# Design review: an antibody Fv against ribosomal protein bL21

An arginine projects from a strand in the middle of this site, with a hydrophobic patch on one side and a mixed polar and aromatic surface on the other. It belongs to the target, large ribosomal subunit protein bL21 from an Anaerolineales bacterium.

Target sequence: MKFAIVESGGKQYRAVEGTTIDVDRLAHEVGKKFDFERVLLVADGDTVSVGTPTVSVKVSATVVDHIKGPKVLSFKYRPKKRIRVRGGNRAHYTRLKIESIG

Starting Fv: VH: QVQLQESGPGLVEPSGTLSLTCAVSGGSMSNDYSWTWVRQTPGTGLEWIGEILVSGFTLYNPSLKSRVTISVDKSKNQFSLKLSSVIAADTAAYYCARLAMQYGDLDYWGQGTLVTVSS VL: DIQMTQSPSSLSASVGDRVSITCRASQNVSDKLNWYQQKPGKAPKLLINAASTLQSGVPSRVSGSGSGTDFTLTISSLQSEDFATYYCQQGLTVPLTFGQGTKVEIK

The two are predicted to dock like this:
Amino acid sequence: MKFAIVESGGKQYRAVEGTTIDVDRLAHEVGKKFDFERVLLVADGDTVSVGTPTVSVKVSATVVDHIKGPKVLSFKYRPKKRIRVRGGNRAHYTRLKIESIG
Amino acid sequence: QVQLQESGPGLVEPSGTLSLTCAVSGGSMSNDYSWTWVRQTPGTGLEWIGEILVSGFTLYNPSLKSRVTISVDKSKNQFSLKLSSVIAADTAAYYCARLAMQYGDLDYWGQGTLVTVSS
Amino acid sequence: DIQMTQSPSSLSASVGDRVSITCRASQNVSDKLNWYQQKPGKAPKLLINAASTLQSGVPSRVSGSGSGTDFTLTISSLQSEDFATYYCQQGLTVPLTFGQGTKVEIK
Repeated sequence: MKFAIVESGGKQYRAVEGTTIDVDRLAHEVGKKFDFERVLLVADGDTVSVGTPTVSVKVSATVVDHIKGPKVLSFKYRPKKRIRVRGGNRAHYTRLKIESIG
Repeated sequence: QVQLQESGPGLVEPSGTLSLTCAVSGGSMSNDYSWTWVRQTPGTGLEWIGEILVSGFTLYNPSLKSRVTISVDKSKNQFSLKLSSVIAADTAAYYCARLAMQYGDLDYWGQGTLVTVSS
Repeated sequence: DIQMTQSPSSLSASVGDRVSITCRASQNVSDKLNWYQQKPGKAPKLLINAASTLQSGVPSRVSGSGSGTDFTLTISSLQSEDFATYYCQQGLTVPLTFGQGTKVEIK
């Protein structure tokens, strides 16, 4: 099995080749292919490359989609007008397909 | 079938070092999995401590990172946990487990061992 | 860290009832959501990985659903051997985190 430990947005993810992971939102557009800047480890069966702190082995991904998390309601009360104002915020994520490792 | 078994002292003095070993049987330790320590208390529930690949690469819970060391001995098919400077809050059931990479699921667990930090 | 919140914390039900346990992640975990059963004095046992994939030897009355942040474990017809505590766990990011557990008591 070919996998890597990658870092994105200060978080660490297990990236298995050919699978998808959802990371914190990236600025790349859907369909964009890119390499992770920080790869901490790559494993390919019995062959393991360990970073100190990173390895030079490339881990390539394609942006599959951007996903919004659940809407988190915010509440503002306007007593002078006796009206309640409701707003929402959503966390944003990027779905990546792990195309190749090394 | 892969089986995991924890061993080590069940009683540790405050400020001492908790030391446990997990013996893996029924198969060799593969690079396709990581080898994991988890603990459980009624107050904190299940808490992931950290994991190790047979290559020696480790990941630790940031809350414990300064006090935890996980190591592996391939020739004995074992991995171990050391937790230094223990306090009463470190009293827990300690489990070793195997972690599958794609979903981060813990598919085989040891039976667990209670470690008490007593004054 | 991704917080996992289960609901309810405990429930009582009769044999034959349909039981559902929810798990909410503080951040998207995609399908990296796993369910465990733990009986008193025993280690947790993996029931479901990948949100919905039933493990070998787990009875078909147990099922899982959901993706992203909202997940459900369902037991369609509760049996006496289903008395246990159930945990969800996310496997997307380090550190791995568990829900606080849901204790299922059979009346």

All structures here are computed, and each edit's effect is inferred from the predicted interface rather than measured. Binder residues carry H: or L: for the heavy or light chain, target residues have no prefix, and numbering is sequential along each chain.

At the start, that arginine, Arg14, forms a salt bridge with H:Glu51 and lies against H:Leu99 and H:Met101. CDR-H2 covers the patch around Phe3, Ile5, Leu41, Val48 and Val50, while the light chain meets Gln12, Tyr13, Asp22 and Tyr93. Each design is made from, and compared with, the best so far, called the parent.

Design 1. L:S30D, in CDR-L1, ranks about level with the parent, which is kept. The serine rests against Asp22. Aspartate holds that contact and adds a salt bridge to Arg95, but also brings its negative charge close to Asp22. Attraction and repulsion may roughly cancel.

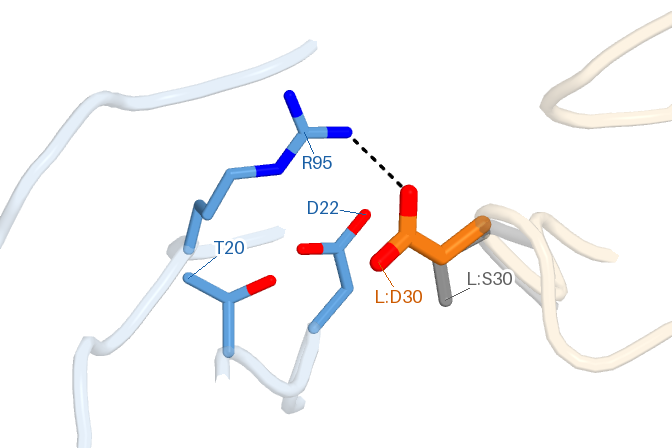
L:S30D beside Thr20, Asp22 and Arg95, with the old side chain gray, the new one orange and target residues blue, as in all close-ups. Here and below, any dashes link polar atoms that lie close in one sampled model; the text goes by what most predictions agree on, which may be fewer bonds.

Design 2. H:D32T, in CDR-H1, leaves predicted binding essentially unchanged and is not adopted. Threonine still touches Met1 but lacks the aspartate's hydrogen bond to its backbone, and H:Met101 loses contact with Arg14. The bond to the target's terminal residue appears to contribute little.

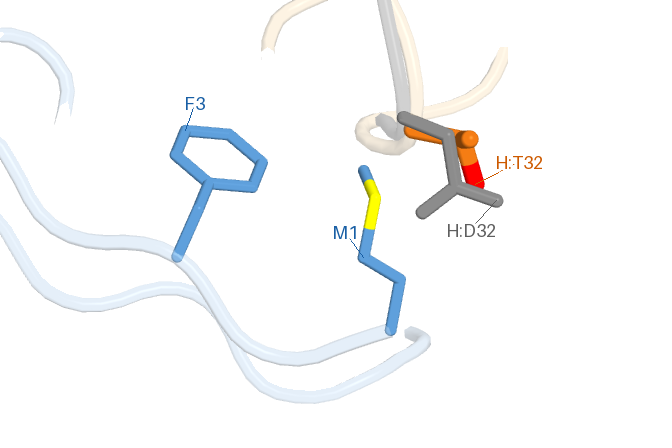
H:D32T with Met1 and Phe3.

Design 3. H:E51Q, in CDR-H2, is predicted to impair binding severely, so glutamate stays. Glutamine has nearly the same shape but lacks the charge for the salt bridge to Arg14, and the Fv can no longer be placed confidently. Since this edit stands alone, it suggests that the charge pair anchors the interface.

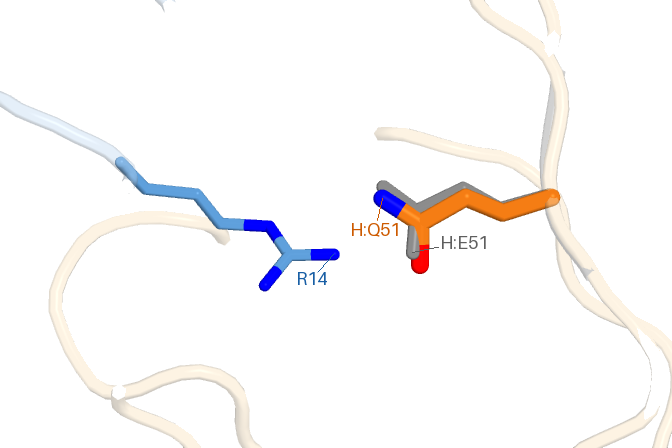
H:E51Q near Arg14, laid onto the parent's pose.

Design 4. With H:N31K, H:L59F and L:V94T, the design ranks far lower and is dropped. In the parent, H:Asn31 hydrogen-bonds to the Gly45 backbone, H:Leu59 only grazes Gln12 and Arg14, and L:Val94 pairs backbone to backbone with Gln12. Lysine may be too long to replace the asparagine, but the modelled complex is unreliable and no single edit can be blamed.

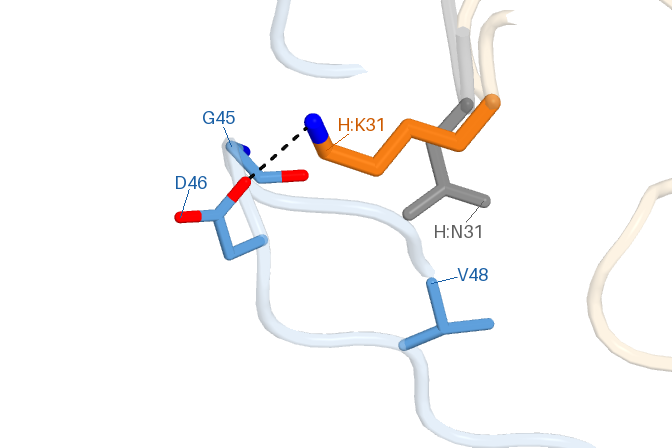
H:N31K with Gly45, Asp46 and Val48.

Design 5. H:F57W makes no appreciable difference to the ranking, and the parent stands. This CDR-H2 phenylalanine lies against Ile5, Leu40, Leu41 and Val50, and tryptophan retains all but Leu40. The patch seems to accept a larger ring without rewarding it.

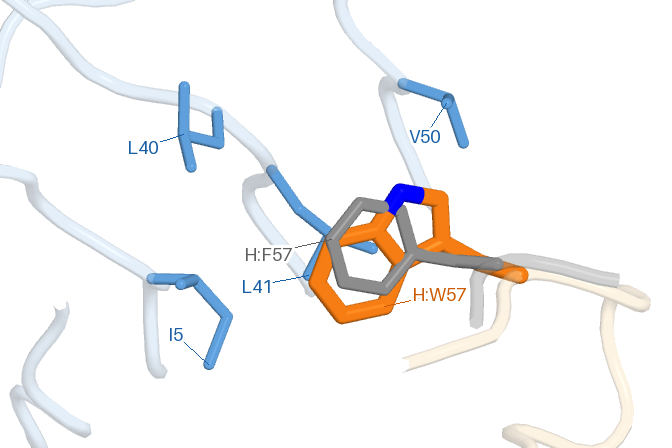
H:F57W with Ile5, Leu40, Leu41 and Val50.

Design 6. H:M101W, in CDR-H3, is predicted to improve binding greatly, and this design becomes the parent. Methionine touches Met1, Phe3 and Arg14. Tryptophan gives up Met1, keeps the others and reaches Ile5 and Leu41. Its broad, rigid ring probably fills the space between the arginine and the hydrophobic patch better than a thin, flexible chain. Elsewhere, H:Leu59 now meets Ile5, and H:Asn31 settles against Gly45 and hydrogen-bonds to Asp46.

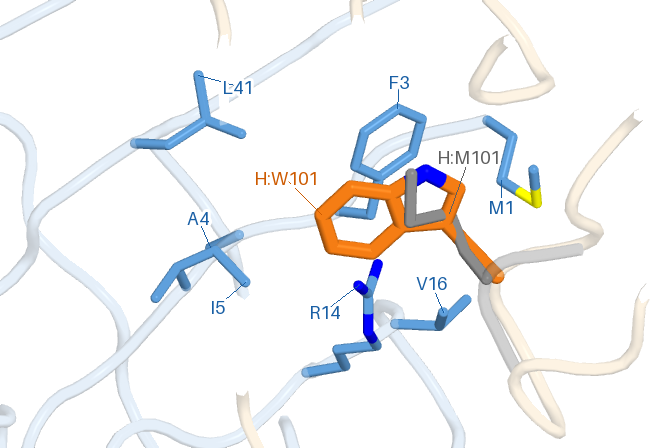
H:M101W among Met1, Phe3, Ile5, Arg14 and Leu41.

Design 7. Under H:L53I, H:S55L, L:N28A and L:S30T, the modelled interface deteriorates sharply, and none is kept. The parent's H:Leu53 contacts Phe3, Leu41 and Val48, with H:Ser55 also against Val48, while L:Asn28 and L:Ser30 both hydrogen-bond to Asp22. Alanine cannot make a side-chain hydrogen bond, and altered branching or bulk could disturb CDR-H2. Without a dependable structure, both explanations remain conjecture.

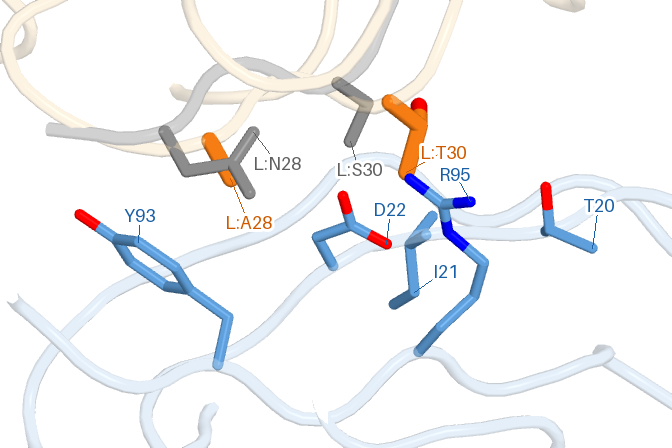
L:N28A and L:S30T near Asp22, Tyr93 and Arg95.

Design 8. The combination of H:F57L, H:L59M, L:G91Q and L:V94T ranks far below the parent and is set aside. It removes the ring lying on Leu41 and Val50, changes the residues facing Ile5 and Gln12, and adds a side chain where L:Gly91 skims Arg14. Crowding near the arginine is possible, though the Fv's placement is too uncertain to show it.

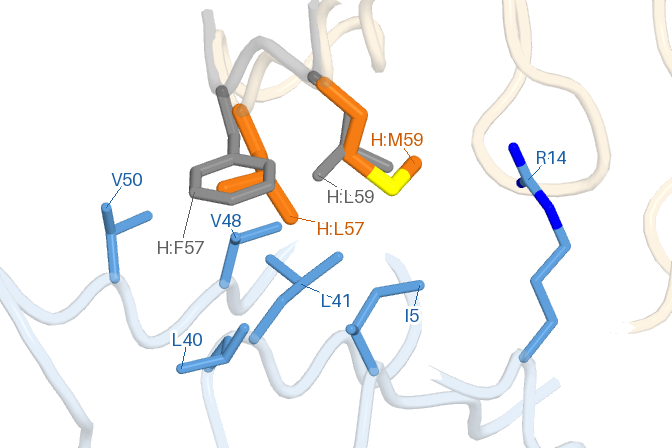
H:F57L and H:L59M on the parent's pose, with Ile5, Arg14, Leu41 and Val50.

Design 9. H:F57M, L:G91W, L:L92E and L:V94L together are predicted to impair binding heavily, leaving the parent in place. L:Leu92 normally nestles against Tyr13 and Ile21 while its backbone bonds to that of Arg14. Glutamate would put charge into this largely nonpolar contact, with added bulk on either side in CDR-L3 and no ring at heavy position 57. No trustworthy arrangement emerges to separate these effects.

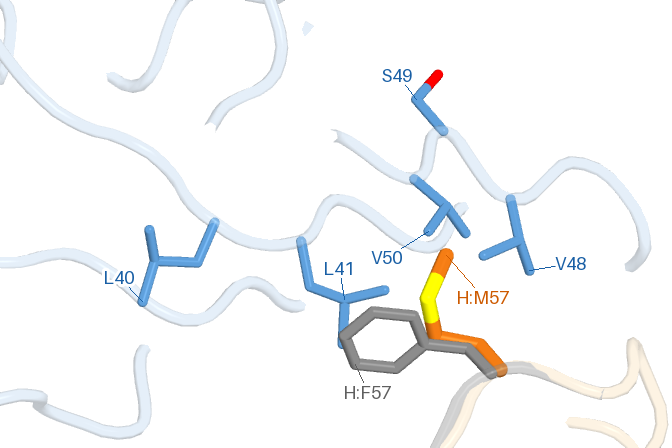
H:F57M on the parent's pose, near Leu41, Val48 and Val50.

Design 10. Carrying H:S55G, H:W101K, L:S30M and L:V94I, this design ranks much lower and is discarded. Lysine replaces the ring spanning Phe3, Ile5, Arg14 and Leu41, and would set a positive charge beside the arginine. Design 6 makes this a reasonable suspect, but the residues facing Val48, Asp22 and Gln12 also change, and the new contacts cannot be read with confidence.

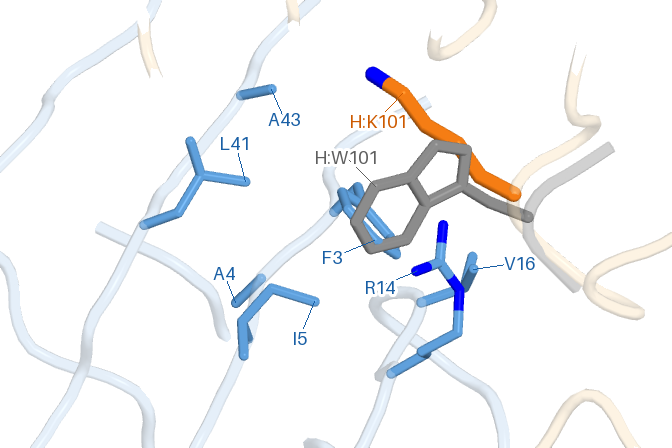
H:W101K with Phe3, Ile5, Arg14 and Leu41.

Design 11. After H:E51Y, H:L59M, L:S30K and L:G91D, the modelled interface deteriorates greatly, so the parent is retained. Tyrosine removes the charge that pairs with Arg14 and, as in design 3, no clear binding mode remains. That loss could be enough. An aspartate at light position 91, close to Arg14 in the parent, does not rescue this combination.

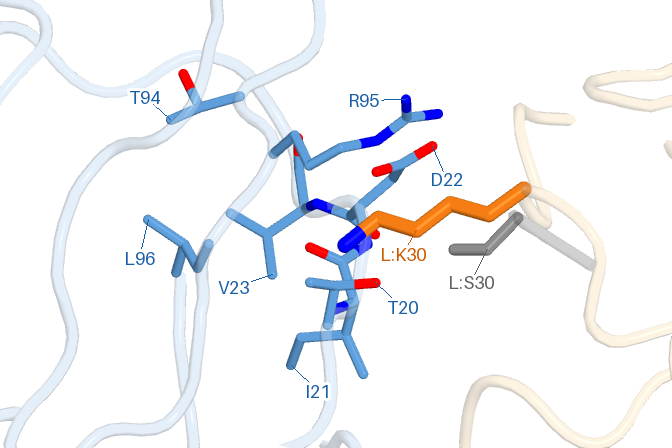
L:S30K on the parent's pose, near Thr20, Asp22 and Arg95.

Design 12. H:L53V, H:F57W, H:L59Y and L:G91D rank far lower as a set and are not carried forward. Valine shortens the side chain reaching Phe3, Leu41 and Val48, tyrosine enlarges the one on Ile5, and the glycine near Arg14 is again replaced. Since H:F57W alone is neutral in an earlier parent, the other edits or their combination seem likelier causes, but the predicted geometry is too doubtful to tell.

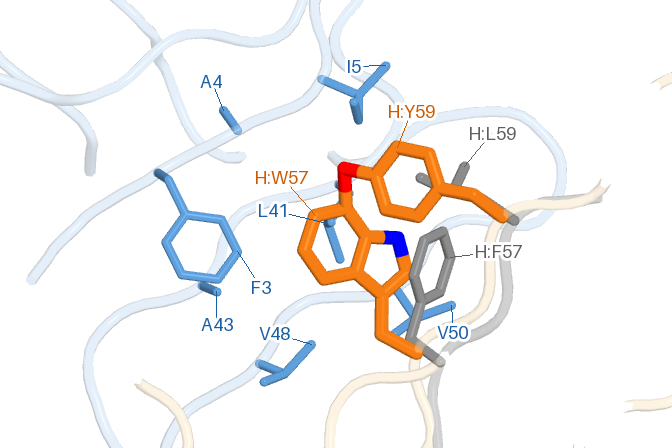
H:F57W and H:L59Y on the parent's pose, with Phe3, Ile5, Leu41 and Val50.

Design 13. H:N31S, H:F57Y and H:Q102E are together predicted to improve binding, and all pass into the new parent. Serine keeps the hydrogen bond to Asp46 but lacks the asparagine's contacts with Gly45 in this model. Tyrosine covers Leu41 and Val50 as phenylalanine does, and glutamate touches Thr19 as glutamine does. These similar contacts do not explain the gain.

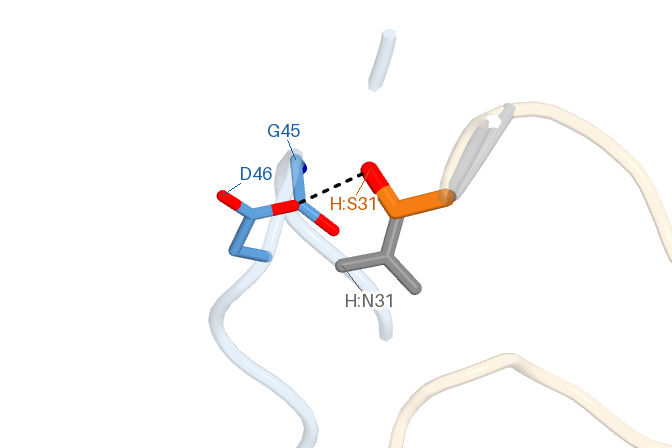
H:N31S with Gly45 and Asp46.

Design 14. With H:S31T, H:L53R, H:L59Y and L:L96I, the ranking falls steeply and the parent stays. Arginine would bring a long, charged side chain to Phe3 and Leu41, plausibly a poor substitute for leucine. The other edits alter residues that bond to Asp46, cover Ile5 and brush Arg14. The complex is not modelled reliably, so the cause stays open.

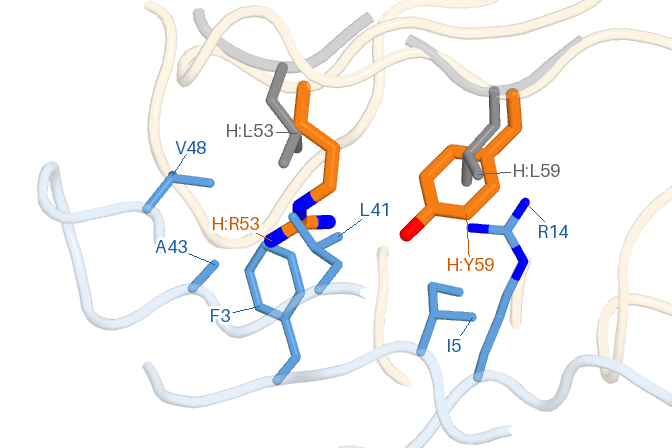
H:L53R and H:L59Y on the parent's pose, with Phe3, Ile5, Arg14 and Leu41.

Design 15. L:V94S, in CDR-L3, is predicted to impair binding greatly and is rejected. Valine lies against Gln12, and their backbones share a hydrogen bond. Serine loses these contacts and bonds to Arg14 instead. L:Leu96 gains contact with Arg14, but H:Leu53 and H:Trp101 both lose Leu41. Valine's shape may hold the loop in a position that also seats the heavy chain, a role the new polar bond apparently cannot replace.

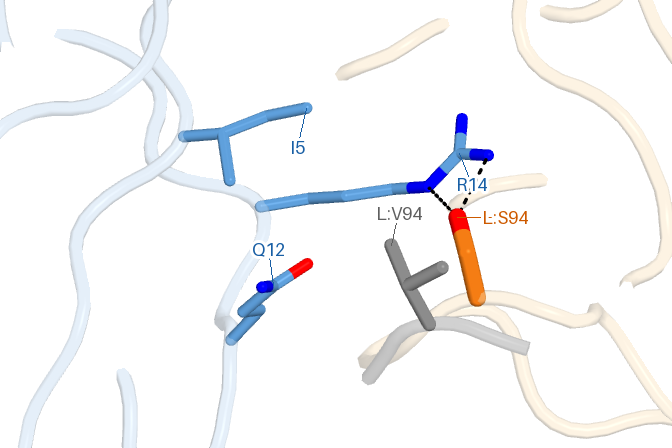
L:V94S with Ile5, Gln12 and Arg14.

Design 16. H:E102Y, L:N28D and L:L92Y give a design that ranks far lower and goes no further. Aspartate would place a like charge against Asp22, where L:Asn28 makes a hydrogen bond. The tyrosines add bulk at Thr19 and at Tyr13 and Ile21. Repulsion or crowding could be responsible, but there is no convincing model to distinguish them.

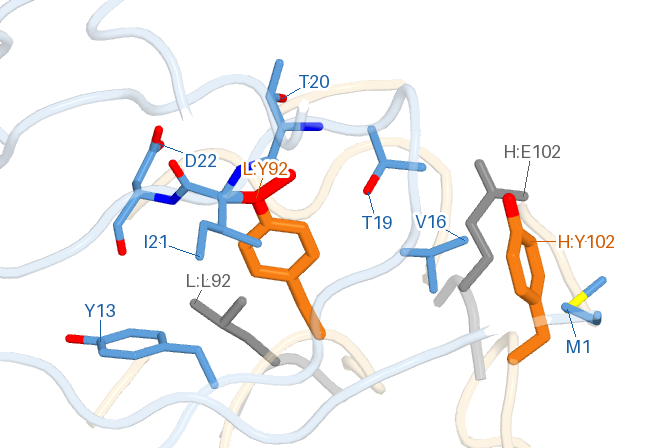
L:L92Y and H:E102Y near Tyr13, Val16, Thr19 and Ile21.

Design 17. With H:S55K, H:L59F, L:T93I and L:P95M, the modelled interface improves, and the edits are kept. Lysine retains Val48 and reaches Asp46, though no salt bridge is seen. Phenylalanine adds Leu41 to the Ile5 contact, isoleucine adds Gln12 to the Tyr13 contact, and methionine, like proline, has no consistent target partner. L:Val94 gains contact with Ile5 and a backbone hydrogen bond to Arg14, and L:Gln27 meets Tyr93, while H:Trp101 loses Leu41 and L:Ser30 loses its bond to Asp22. Broader nonpolar coverage may explain the net gain. H:L59F also appears in design 4, a reminder that a low-ranking combination does not rule out each of its edits.

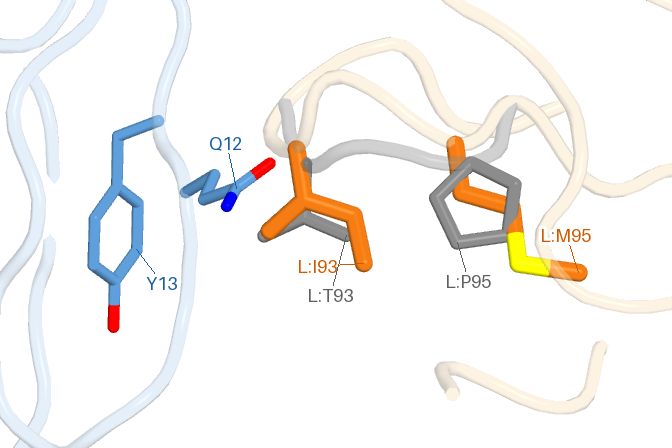
L:T93I and L:P95M with Gln12 and Tyr13.

Design 18. L:S30T, L:I93N and L:L96Q are predicted to impair binding strongly, and the parent is unchanged. Threonine touches Ile21 as well as Asp22, and glutamine stays at the fringe of Arg14, but asparagine makes only glancing contact where isoleucine covers Gln12 and Tyr13. Farther off, H:Asp32 loses its bond to Met1, H:Leu53 leaves Val48 and L:Gln27 no longer rests against Lys11. Losing the isoleucine is a plausible cause, although it is not isolated.

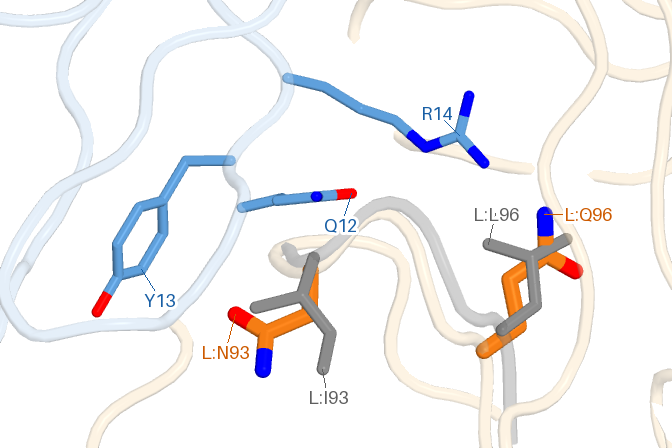
L:I93N and L:L96Q with Gln12, Tyr13 and Arg14.

The best overall is design 17, which ranks far higher than the start and has a confidently predicted interface. It carries H:N31S, H:S55K, H:F57Y, H:L59F, H:M101W, H:Q102E, L:T93I and L:P95M.

Final Fv: VH: QVQLQESGPGLVEPSGTLSLTCAVSGGSMSSDYSWTWVRQTPGTGLEWIGEILVKGYTFYNPSLKSRVTISVDKSKNQFSLKLSSVIAADTAAYYCARLAWEYGDLDYWGQGTLVTVSS VL: DIQMTQSPSSLSASVGDRVSITCRASQNVSDKLNWYQQKPGKAPKLLINAASTLQSGVPSRVSGSGSGTDFTLTISSLQSEDFATYYCQQGLIVMLTFGQGTKVEIK

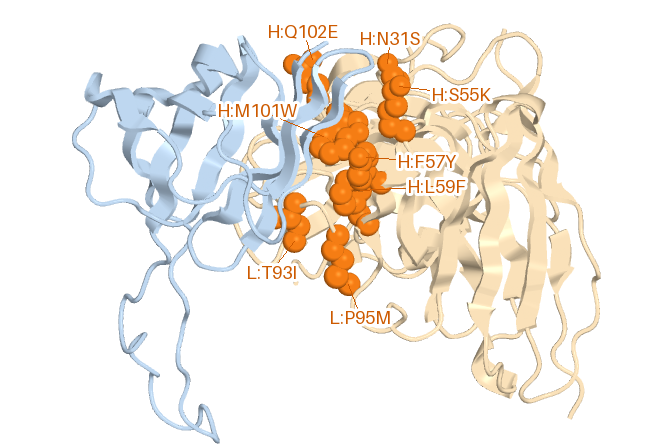
The final complex, with the target pale blue, the binder pale orange and side chains that differ from the start as orange spheres.

The predictions favor a binder that gives Arg14 both a negative partner and a broad aromatic neighbor: glutamate at heavy position 51 and tryptophan at heavy position 101, where the ring also reaches Phe3 and Ile5. They also favor the compact, nonpolar L:Val94, with its backbone paired to Gln12. These preferences have the firmest support, since single edits test each one.

The remaining preferences rest mostly on combinations. On the hydrophobic patch, the higher-ranking designs use H:Leu53 and an aromatic ring at heavy position 57, joined in the best by H:Phe59. Around Tyr13, the predictions favor the aliphatic L:Leu92 and L:Ile93. At Asp22 and Asp46, they favor neutral hydrogen-bonding partners such as L:Asn28 and H:Ser31. Light position 30 and heavy positions 32 and 57 each tolerate at least one substitution.

The clearest things to avoid are neutralizing H:Glu51 and shrinking L:Val94 to serine. More tentatively, the predictions disfavor charge at heavy positions 53 and 101 or light position 92, an acid at light position 28, and replacement of L:Gly91, all of which appear only in combinations that rank far lower.